User: What is the target?

Model: It is an IPT/TIG domain-containing protein from Rufibacter roseus, possibly just one domain of it.

User: Here is the target sequence: MKPHFCPLKTTLSKGFKFLPYVIILLVMMASSSFKAQAQAPVVSSFTPTSGPVGTVVTVTGAYFTADGGLLFYDESGQYVYADNYQFISSTEVRGQVPASAVTGPIAVENDVDITDSGTNFTVTVPAPTITSLTPDAGP
And the starting design, an 87-residue minibinder: SFEKNLEAFLRGDINPELIKKIQRRYRRFYSEAYKEHLEKNGERLDKKEGRKLFAKAFREYLEKNRDKYPEDLREKIEEALDELEKQ

In silico complex, binder last:
């Protein structure tokens, strides 16, 4: 969805909802320098295609960076970062399914852009553990 | 350069790469705040609660980074955070 730009006068009279968001984000950028890598990430595949929170997911593609990220959807449809992001190479990264993740596409980001997988990772319920010798009794 | 970036945004002159950098910083900030919330409280949040979480976390960030932001800019940010929470 493209942002809707309004003239300042109209925005103030209509209660512009994006202005606070823009102000906050511009403040966060105040000390940033721009470095543009030419290529958005390419997401080719990922494995496994399903698993519970904490599952290590390996993503194969191109133009991955060490300062990038692996991301999952949350219940609100926003991206959240995997736990323990690992940069293996420009074609391979790993990360663990975070606690807030729900079933949905995954994505990889680099300094240029974020690219989703186009296919879903399925968040599952953990399999029961058979533990007849370890009662769950306290902290 | 905050004022220059804001003026450029309002004119529609914002570089698309700048927008993507802004969105990336938002994703990192939101994701870390939500992780901390889940670790402490275990509750998933709706969009309204997520906005309150973001605002609380950003106020804490501003306090830890007082030296980077003049008081008049911090006041504008607080007003923006209040408005964000009203949505």
């Amino acid at each position: 969805m493209k942002p809707h730009f309004c003239p300042l006068k109209t925005t103030l009279s209509k209660g512009f909802k994006f202005l606070p968001y823009v102000i906050i984000l511009l403040v966060m950028m105040a000390s940033s320098s721009f470095k543009a890598q030419a290529q958005a990430p390419v997401v080719s595949s990922f494995t496994p295609t399903s698993g519970p929170v904490g599952t290590v997911v390996t993503v194969t593609g191109a133009y991955f960076t060490a300062d990038g990220g692996l991301l999952f959807y949350d219940e609100s449809g926003q991206y959240v970062y995997a736990d323990n992001y690992q940069f293996i190479s420009s074609t391979e990264v790993r990360g663990q399914v975070p606690a807030s993740a729900v079933t949905g596409p995954i994505a990889v980001e680099n300094d240029v852009d974020i690219t989703d997988s186009g296919t879903n990772f399925t968040v599952t319920v953990p399999a029961p553990t058979i533990t007849s010798l370890t009662p769950d009794a306290g902290p | 350069s905050f004022e220059k970036n804001l003026e450029a945004f309002l004119r529609g002159d914002i570089n698309p790469e700048l927008i993507k950098k802004i969105q990336r910083r938002y994703r990192r900030f939101y994701s870390e705040a939500y992780k901390e919330h889940l670790e402490k409280n275990g509750e998933r949040l709706d969009k309204k609660e997520g906005r309150k979480l973001f605002a609380k976390a950003f106020r804490e960030y501003l306090e830890k980074n007082r030296d980077k932001y003049p008081e008049d800019l911090r006041e504008k940010i607080e007003e923006a955070l209040d408005e964000l929470e009203k949505q």
Where is the site?

Model: Binder helix 2 lies against strands and loops carrying the target's Y81, S100 and acidic D74, E109 and D113. The starting design also touches a hydrophobic stretch around target I24. All structures and binding effects here are computed, not measured.

User: The starting design is our reference. Binder S31, in helix 2, touches target V80 and Y81 and hydrogen-bonds to the Y81 backbone. Does S31K undermine binding?

Model: Yes, it is predicted to, and no reliable pose emerges. Lysine is probably too long for a spot so close to the strand.

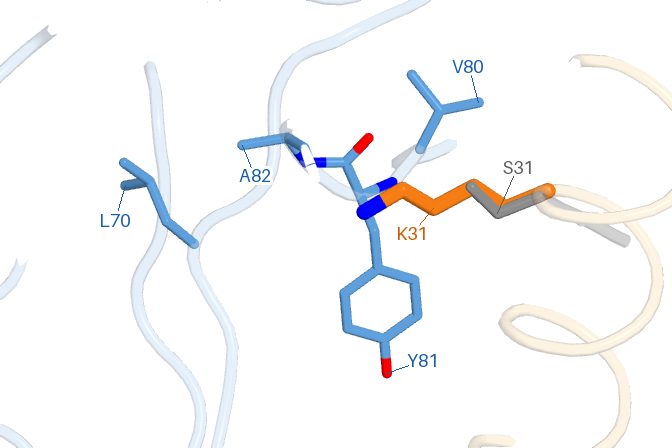
S31K overlaid on the reference near target V80 and Y81, with the old side chain gray, the new orange and target residues blue. Only one of the repeated predictions is pictured each time, with dashes for its possible hydrogen bonds; only those that persist from model to model count as bonds in the text.

User: Binder L6, in helix 1, rests on target L26. Tell me if L6M compromises binding.

Model: No, predicted binding is about the same, though the pose is uncertain. Methionine plausibly substitutes as a similar hydrophobe. The reference stays.

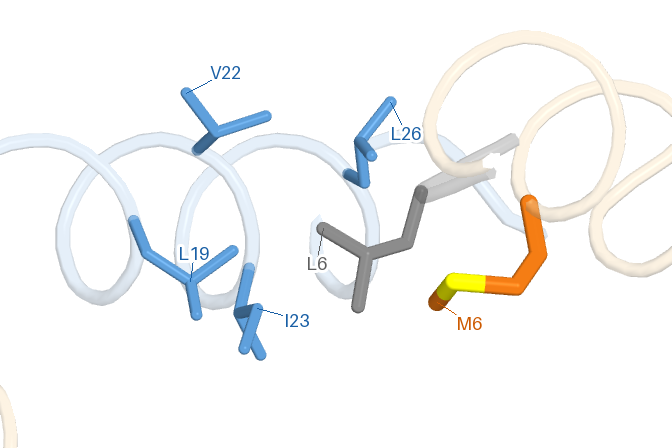
L6M near target V22, I23 and L26.

User: Binder Y26, in helix 2, contacts target Y21 and Q78, hydrogen-bonding to the latter. Verdict on Y26D?

Model: Detrimental, by prediction, with no dependable placement. Aspartate may suffer by bringing a charge into partly hydrophobic surroundings.

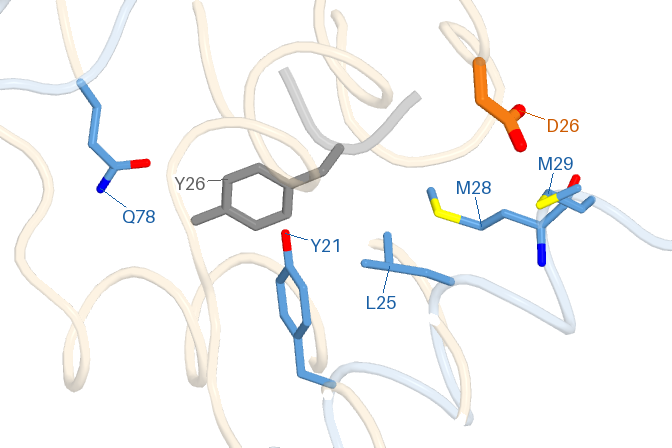
Y26D overlaid near target Y21, L25 and Q78.

User: Binder K20 salt-bridges target D113, loop residue R44 hydrogen-bonds to the target's A99 and A101 backbone, and helix 4's I77 and L81 touch target V27 and I24. Is K20H, R44N, I77F and L81I together an upgrade?

Model: No, a predicted downgrade, without a trustworthy pose. Losing two long, positive side chains may matter, but no single edit can be blamed.

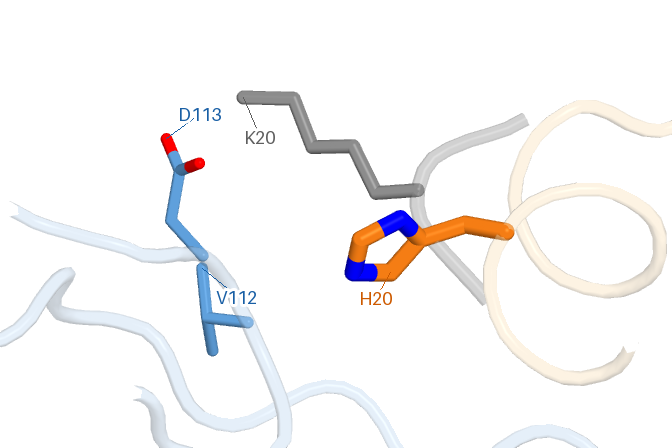
K20H overlaid near target V112 and D113.

User: Binder R44 also leans on target S100. Does R44Y alone strengthen binding?

Model: No, modelled binding weakens and the docking is unresolved. Tyrosine probably cannot mimic arginine, which can donate hydrogen bonds to several backbone carbonyls at once.

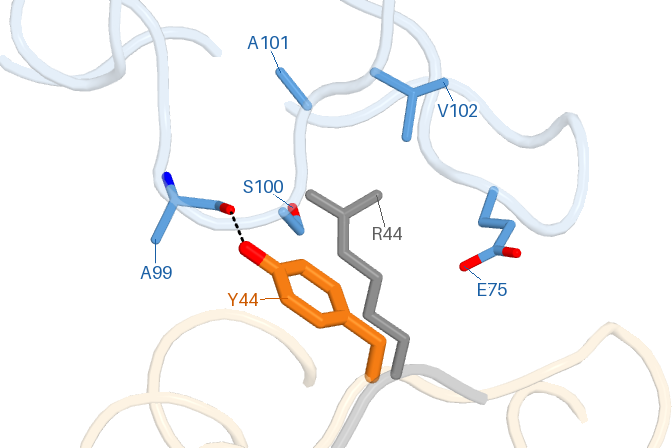
R44Y near target A99, S100 and A101.

User: Back to binder S31, against target V80 and Y81. Does S31A make the binder stick better?

Model: No, it is expected to bind worse, and its placement is unclear. Alanine is small too, so the missing hydroxyl, and its bond to the Y81 backbone, is the likely cause.

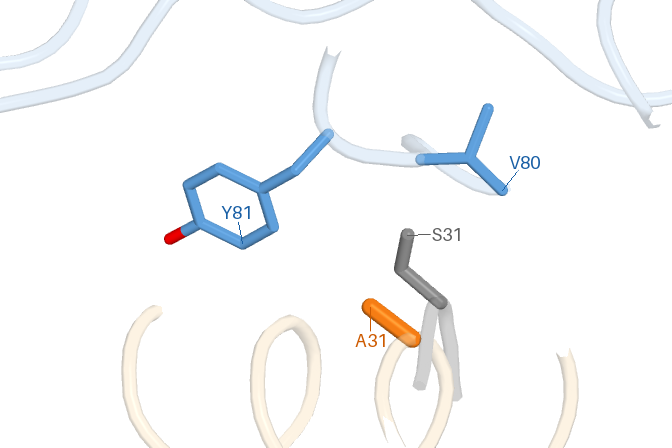
S31A beside target V80 and Y81.

User: Does R44D, replacing the binder arginine that holds the target's A99 to A101 loop, undermine the reference?

Model: Yes, in the prediction, which settles on no pose. Aspartate is short and cannot donate hydrogen bonds to carbonyls, which presumably costs that hold.

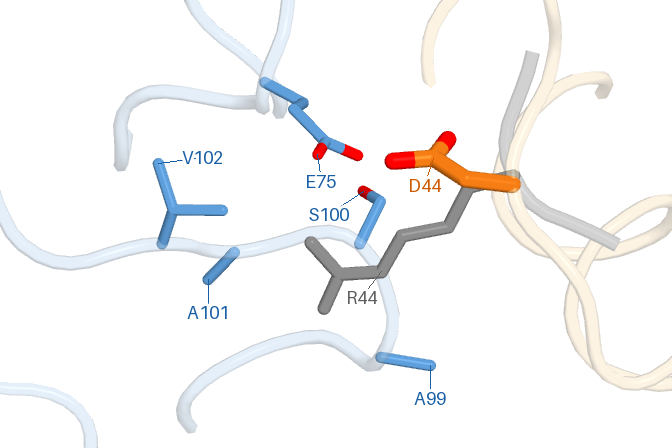
R44D overlaid near target E75, A99 and A101.

User: Binder R51, in helix 3, has no consistent target contact. Tell me if R51K compromises binding.

Model: It doesn't; predicted binding is far stronger, and this becomes the reference. K51 has no steady partner either, but the pose shifts and binder R44 gains a hydrogen bond to the target's S100 backbone. The benefit seems indirect.

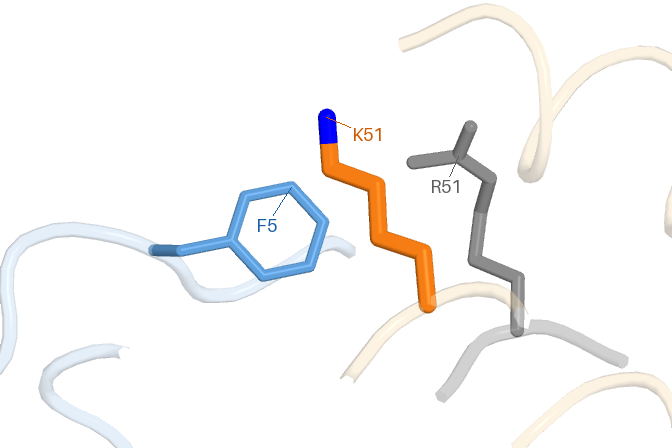
R51K with target F5.

User: Binder F54, also in helix 3, sits against target I24. Verdict on F54Y?

Model: Highly beneficial, as modelled, so it joins R51K in the reference. The pose moves: Y54 meets target Q78, and binder E3 reaches target Y79. Binder F2, F9 and I22 lose target L26, V22 and L25, respectively. The added hydroxyl may favor the polar strand over the hydrophobic stretch.

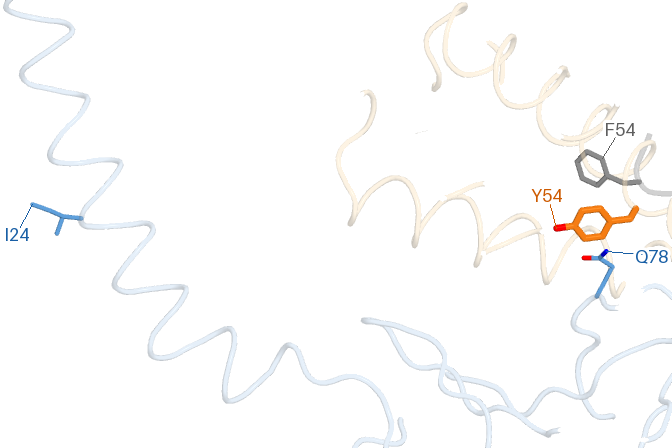
F54Y with target I24 and Q78.

User: Binder F2 now grazes target Q78 and Y54 rests on it, while S31 and R44 bond to the backbone of target Y81 and A101. Is F2D, S31N, R44K and Y54F together an upgrade?

Model: No, a large predicted downgrade, with no credible pose. It alters both backbone-binding residues and reverses a helpful edit, so the causes cannot be separated.

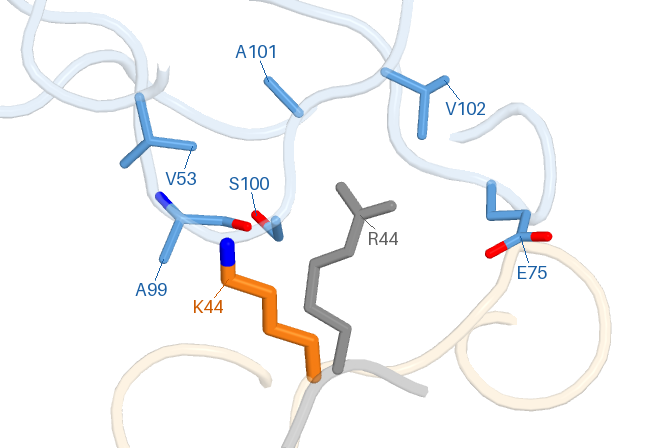
R44K overlaid near target A99, S100 and A101.

User: Binder E78, in helix 4, makes no lasting target contact. Does E78K strengthen binding?

Model: No, computed binding gets weaker. K78 also lacks a partner, while the pose shifts and binder L38 gains contact with target S100. These contacts don't explain the loss.

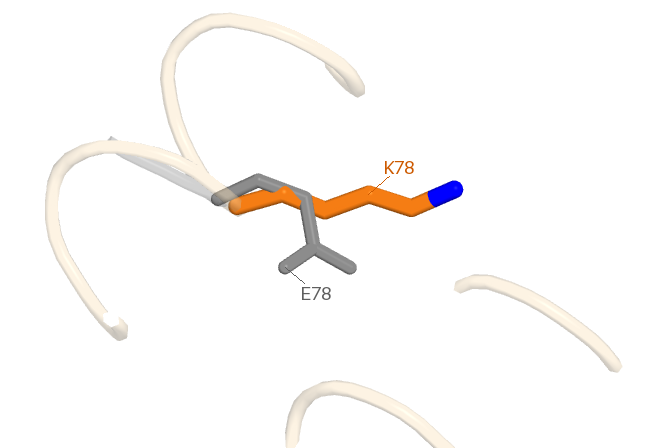
E78K with the old binder laid onto the new pose, and no target residue close enough to draw.

User: Binder K51 now just brushes target S76. Does reverting it with K51R improve binding?

Model: No, predicted binding is worse. Arginine brushes S76 too, so the preference for lysine holds without any clear explanation from the contacts.

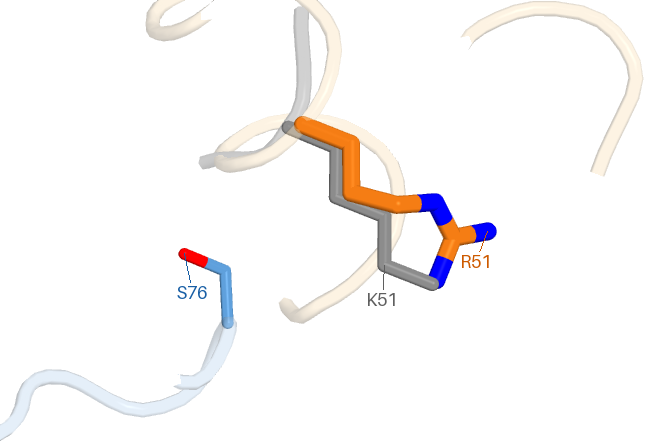
K51R near target S76.

User: Binder R28, in helix 2, bonds to the target's D67 and G68 backbone, salt-bridges E109 and touches Y81. Binder R25, Y26 and helix 4's D72 currently have no steady contacts. Do R25K, Y26V, R28Y and D72E together undermine the reference?

Model: No, they are predicted to build on it, and all four carry forward. Y28 keeps only the Y81 contact, and binder L38 gains target S100. Ring-on-ring packing may offset the lost polar bonds, especially as binder R24 and R27 still pair with E109, but no edit can be credited individually.

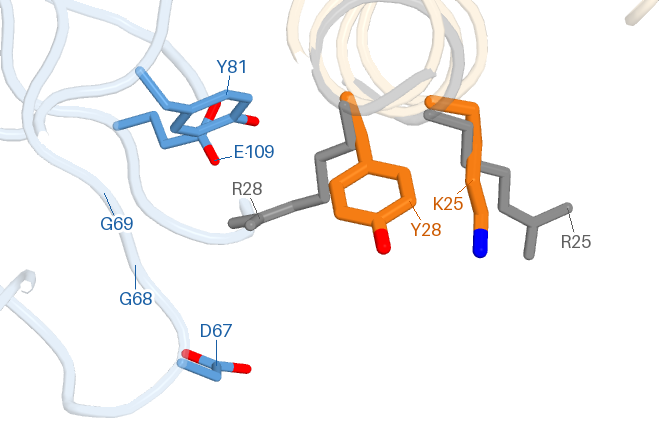
R28Y and R25K with target D67, G68, Y81 and E109.

User: Binder R24, in helix 2, salt-bridges target E109 and hydrogen-bonds to the D67 backbone. Tell me if R24H compromises binding.

Model: Yes, modelled binding is compromised. H24 manages only a hydrogen bond to E109, and binder L38 loses target S100. Shorter and mostly neutral, histidine probably cannot span both partners or match the charge.

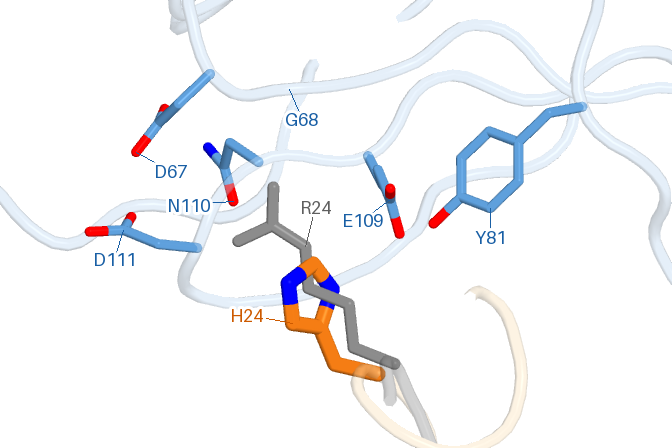
R24H with target D67 and E109.

User: Binder Y34, further along helix 2, lies against target D74 and S100. Verdict on Y34R?

Model: Strongly detrimental in the prediction, with no convincing pose. Despite the nearby acid, this spot seems to prefer a flat ring to a flexible positive chain.

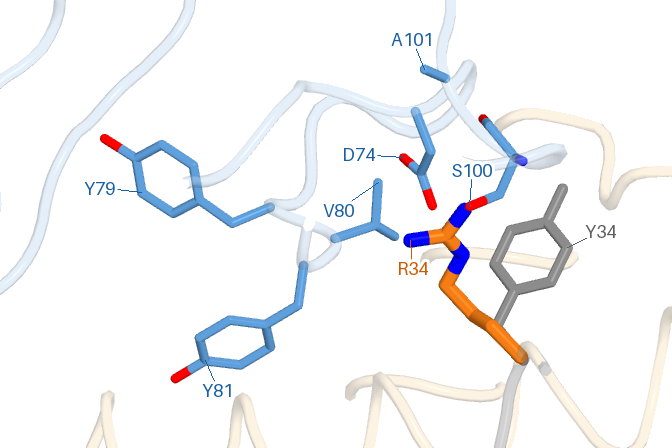
Y34R overlaid near target D74 and S100.

User: Binder K21 has no steady partner, Y28 touches target Y81, Y34 touches target D74 and S100, and R44 bonds to target A99 and A101. Is K21A, Y28W, Y34P and R44L together an upgrade?

Model: No, a steep predicted downgrade, leaving the pose undetermined. Proline may disrupt helix 2, and leucine's side chain cannot hydrogen-bond, though neither effect is isolated.

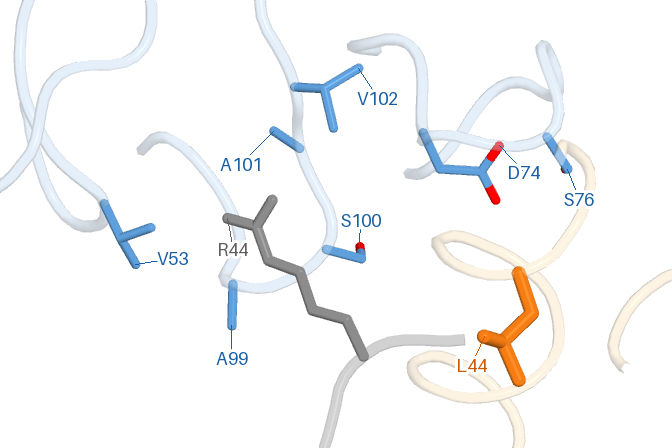
R44L overlaid near target A99, S100 and A101.

User: Binder Y30, in helix 2, hydrogen-bonds to target D74 and S76 and contacts Q78. Does Y30F strengthen binding?

Model: No, binding is expected to be far weaker, and no firm pose appears. Only the hydroxyl is removed, which suggests its hydrogen bonds are central.

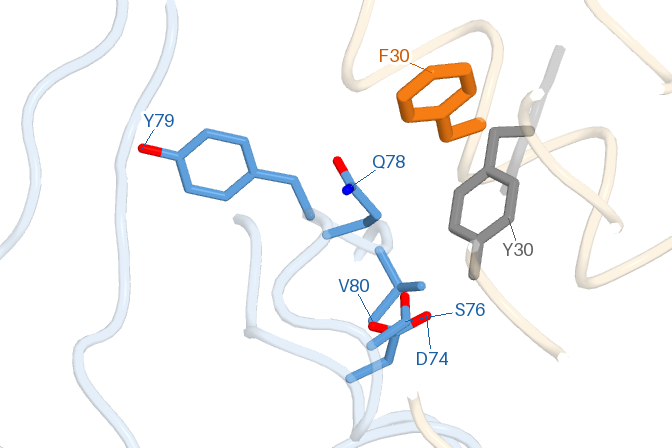
Y30F overlaid near target D74, S76 and Q78.

User: In the current reference, binder R44 still bonds to the target's A99 and A101 backbone. Does R44Y help here?

Model: No, predicted binding is much worse, again without a secure pose. The loop apparently still needs arginine's reach and hydrogen-bond donors.

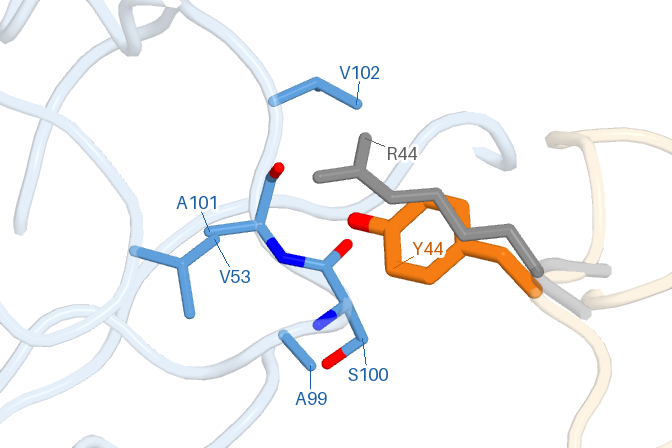
R44Y overlaid near target A99, A101 and V102.

User: Which design is best overall?

Model: The one carrying R25K, Y26V, R28Y, R51K, F54Y and D72E. It is predicted to bind far better than the start, with a confidently modelled interface.

Its sequence is: SFEKNLEAFLRGDINPELIKKIQRKVRYFYSEAYKEHLEKNGERLDKKEGKKLYAKAFREYLEKNRDKYPEELREKIEEALDELEKQ

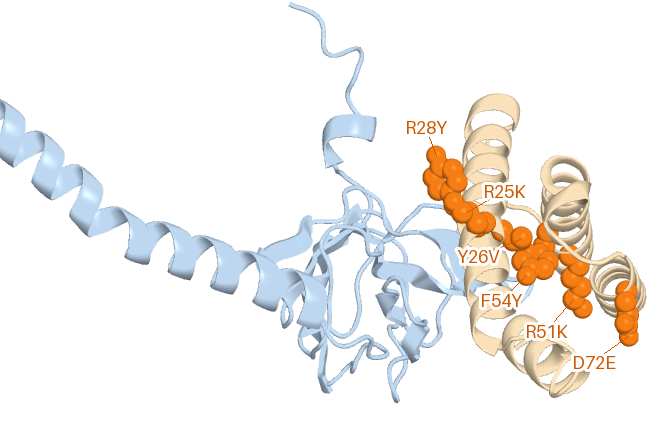
The final complex, with the target pale blue, the binder pale orange and side chains that differ from the start as orange spheres.

User: What does this target want from a binder?

Model: The predictions favor a helix laid along its strands and loops, without the early contacts to the hydrophobic stretch. Binder R24 supplies a long positive side chain for target E109. Binder K20, R27 and K35 pair with target D113, E109 and D83, though none is tested alone.

Hydrogen-bond donors are favored at three more binder positions: tyrosine at 30 for target D74 and S76, a small serine at 31 for the Y81 backbone, and arginine at 44 for the A99 and A101 backbone. Tyrosine also suits binder 34, against target D74 and S100, and 54, against Q78, and is accommodated at 28, against Y81. Lysine beats arginine at 51 for unclear reasons.

The predictions argue against removing the hydroxyls at 30 and 31, replacing R24 or R44, and adding positive charge just because the site is acidic: S31K and Y34R both lower modelled binding.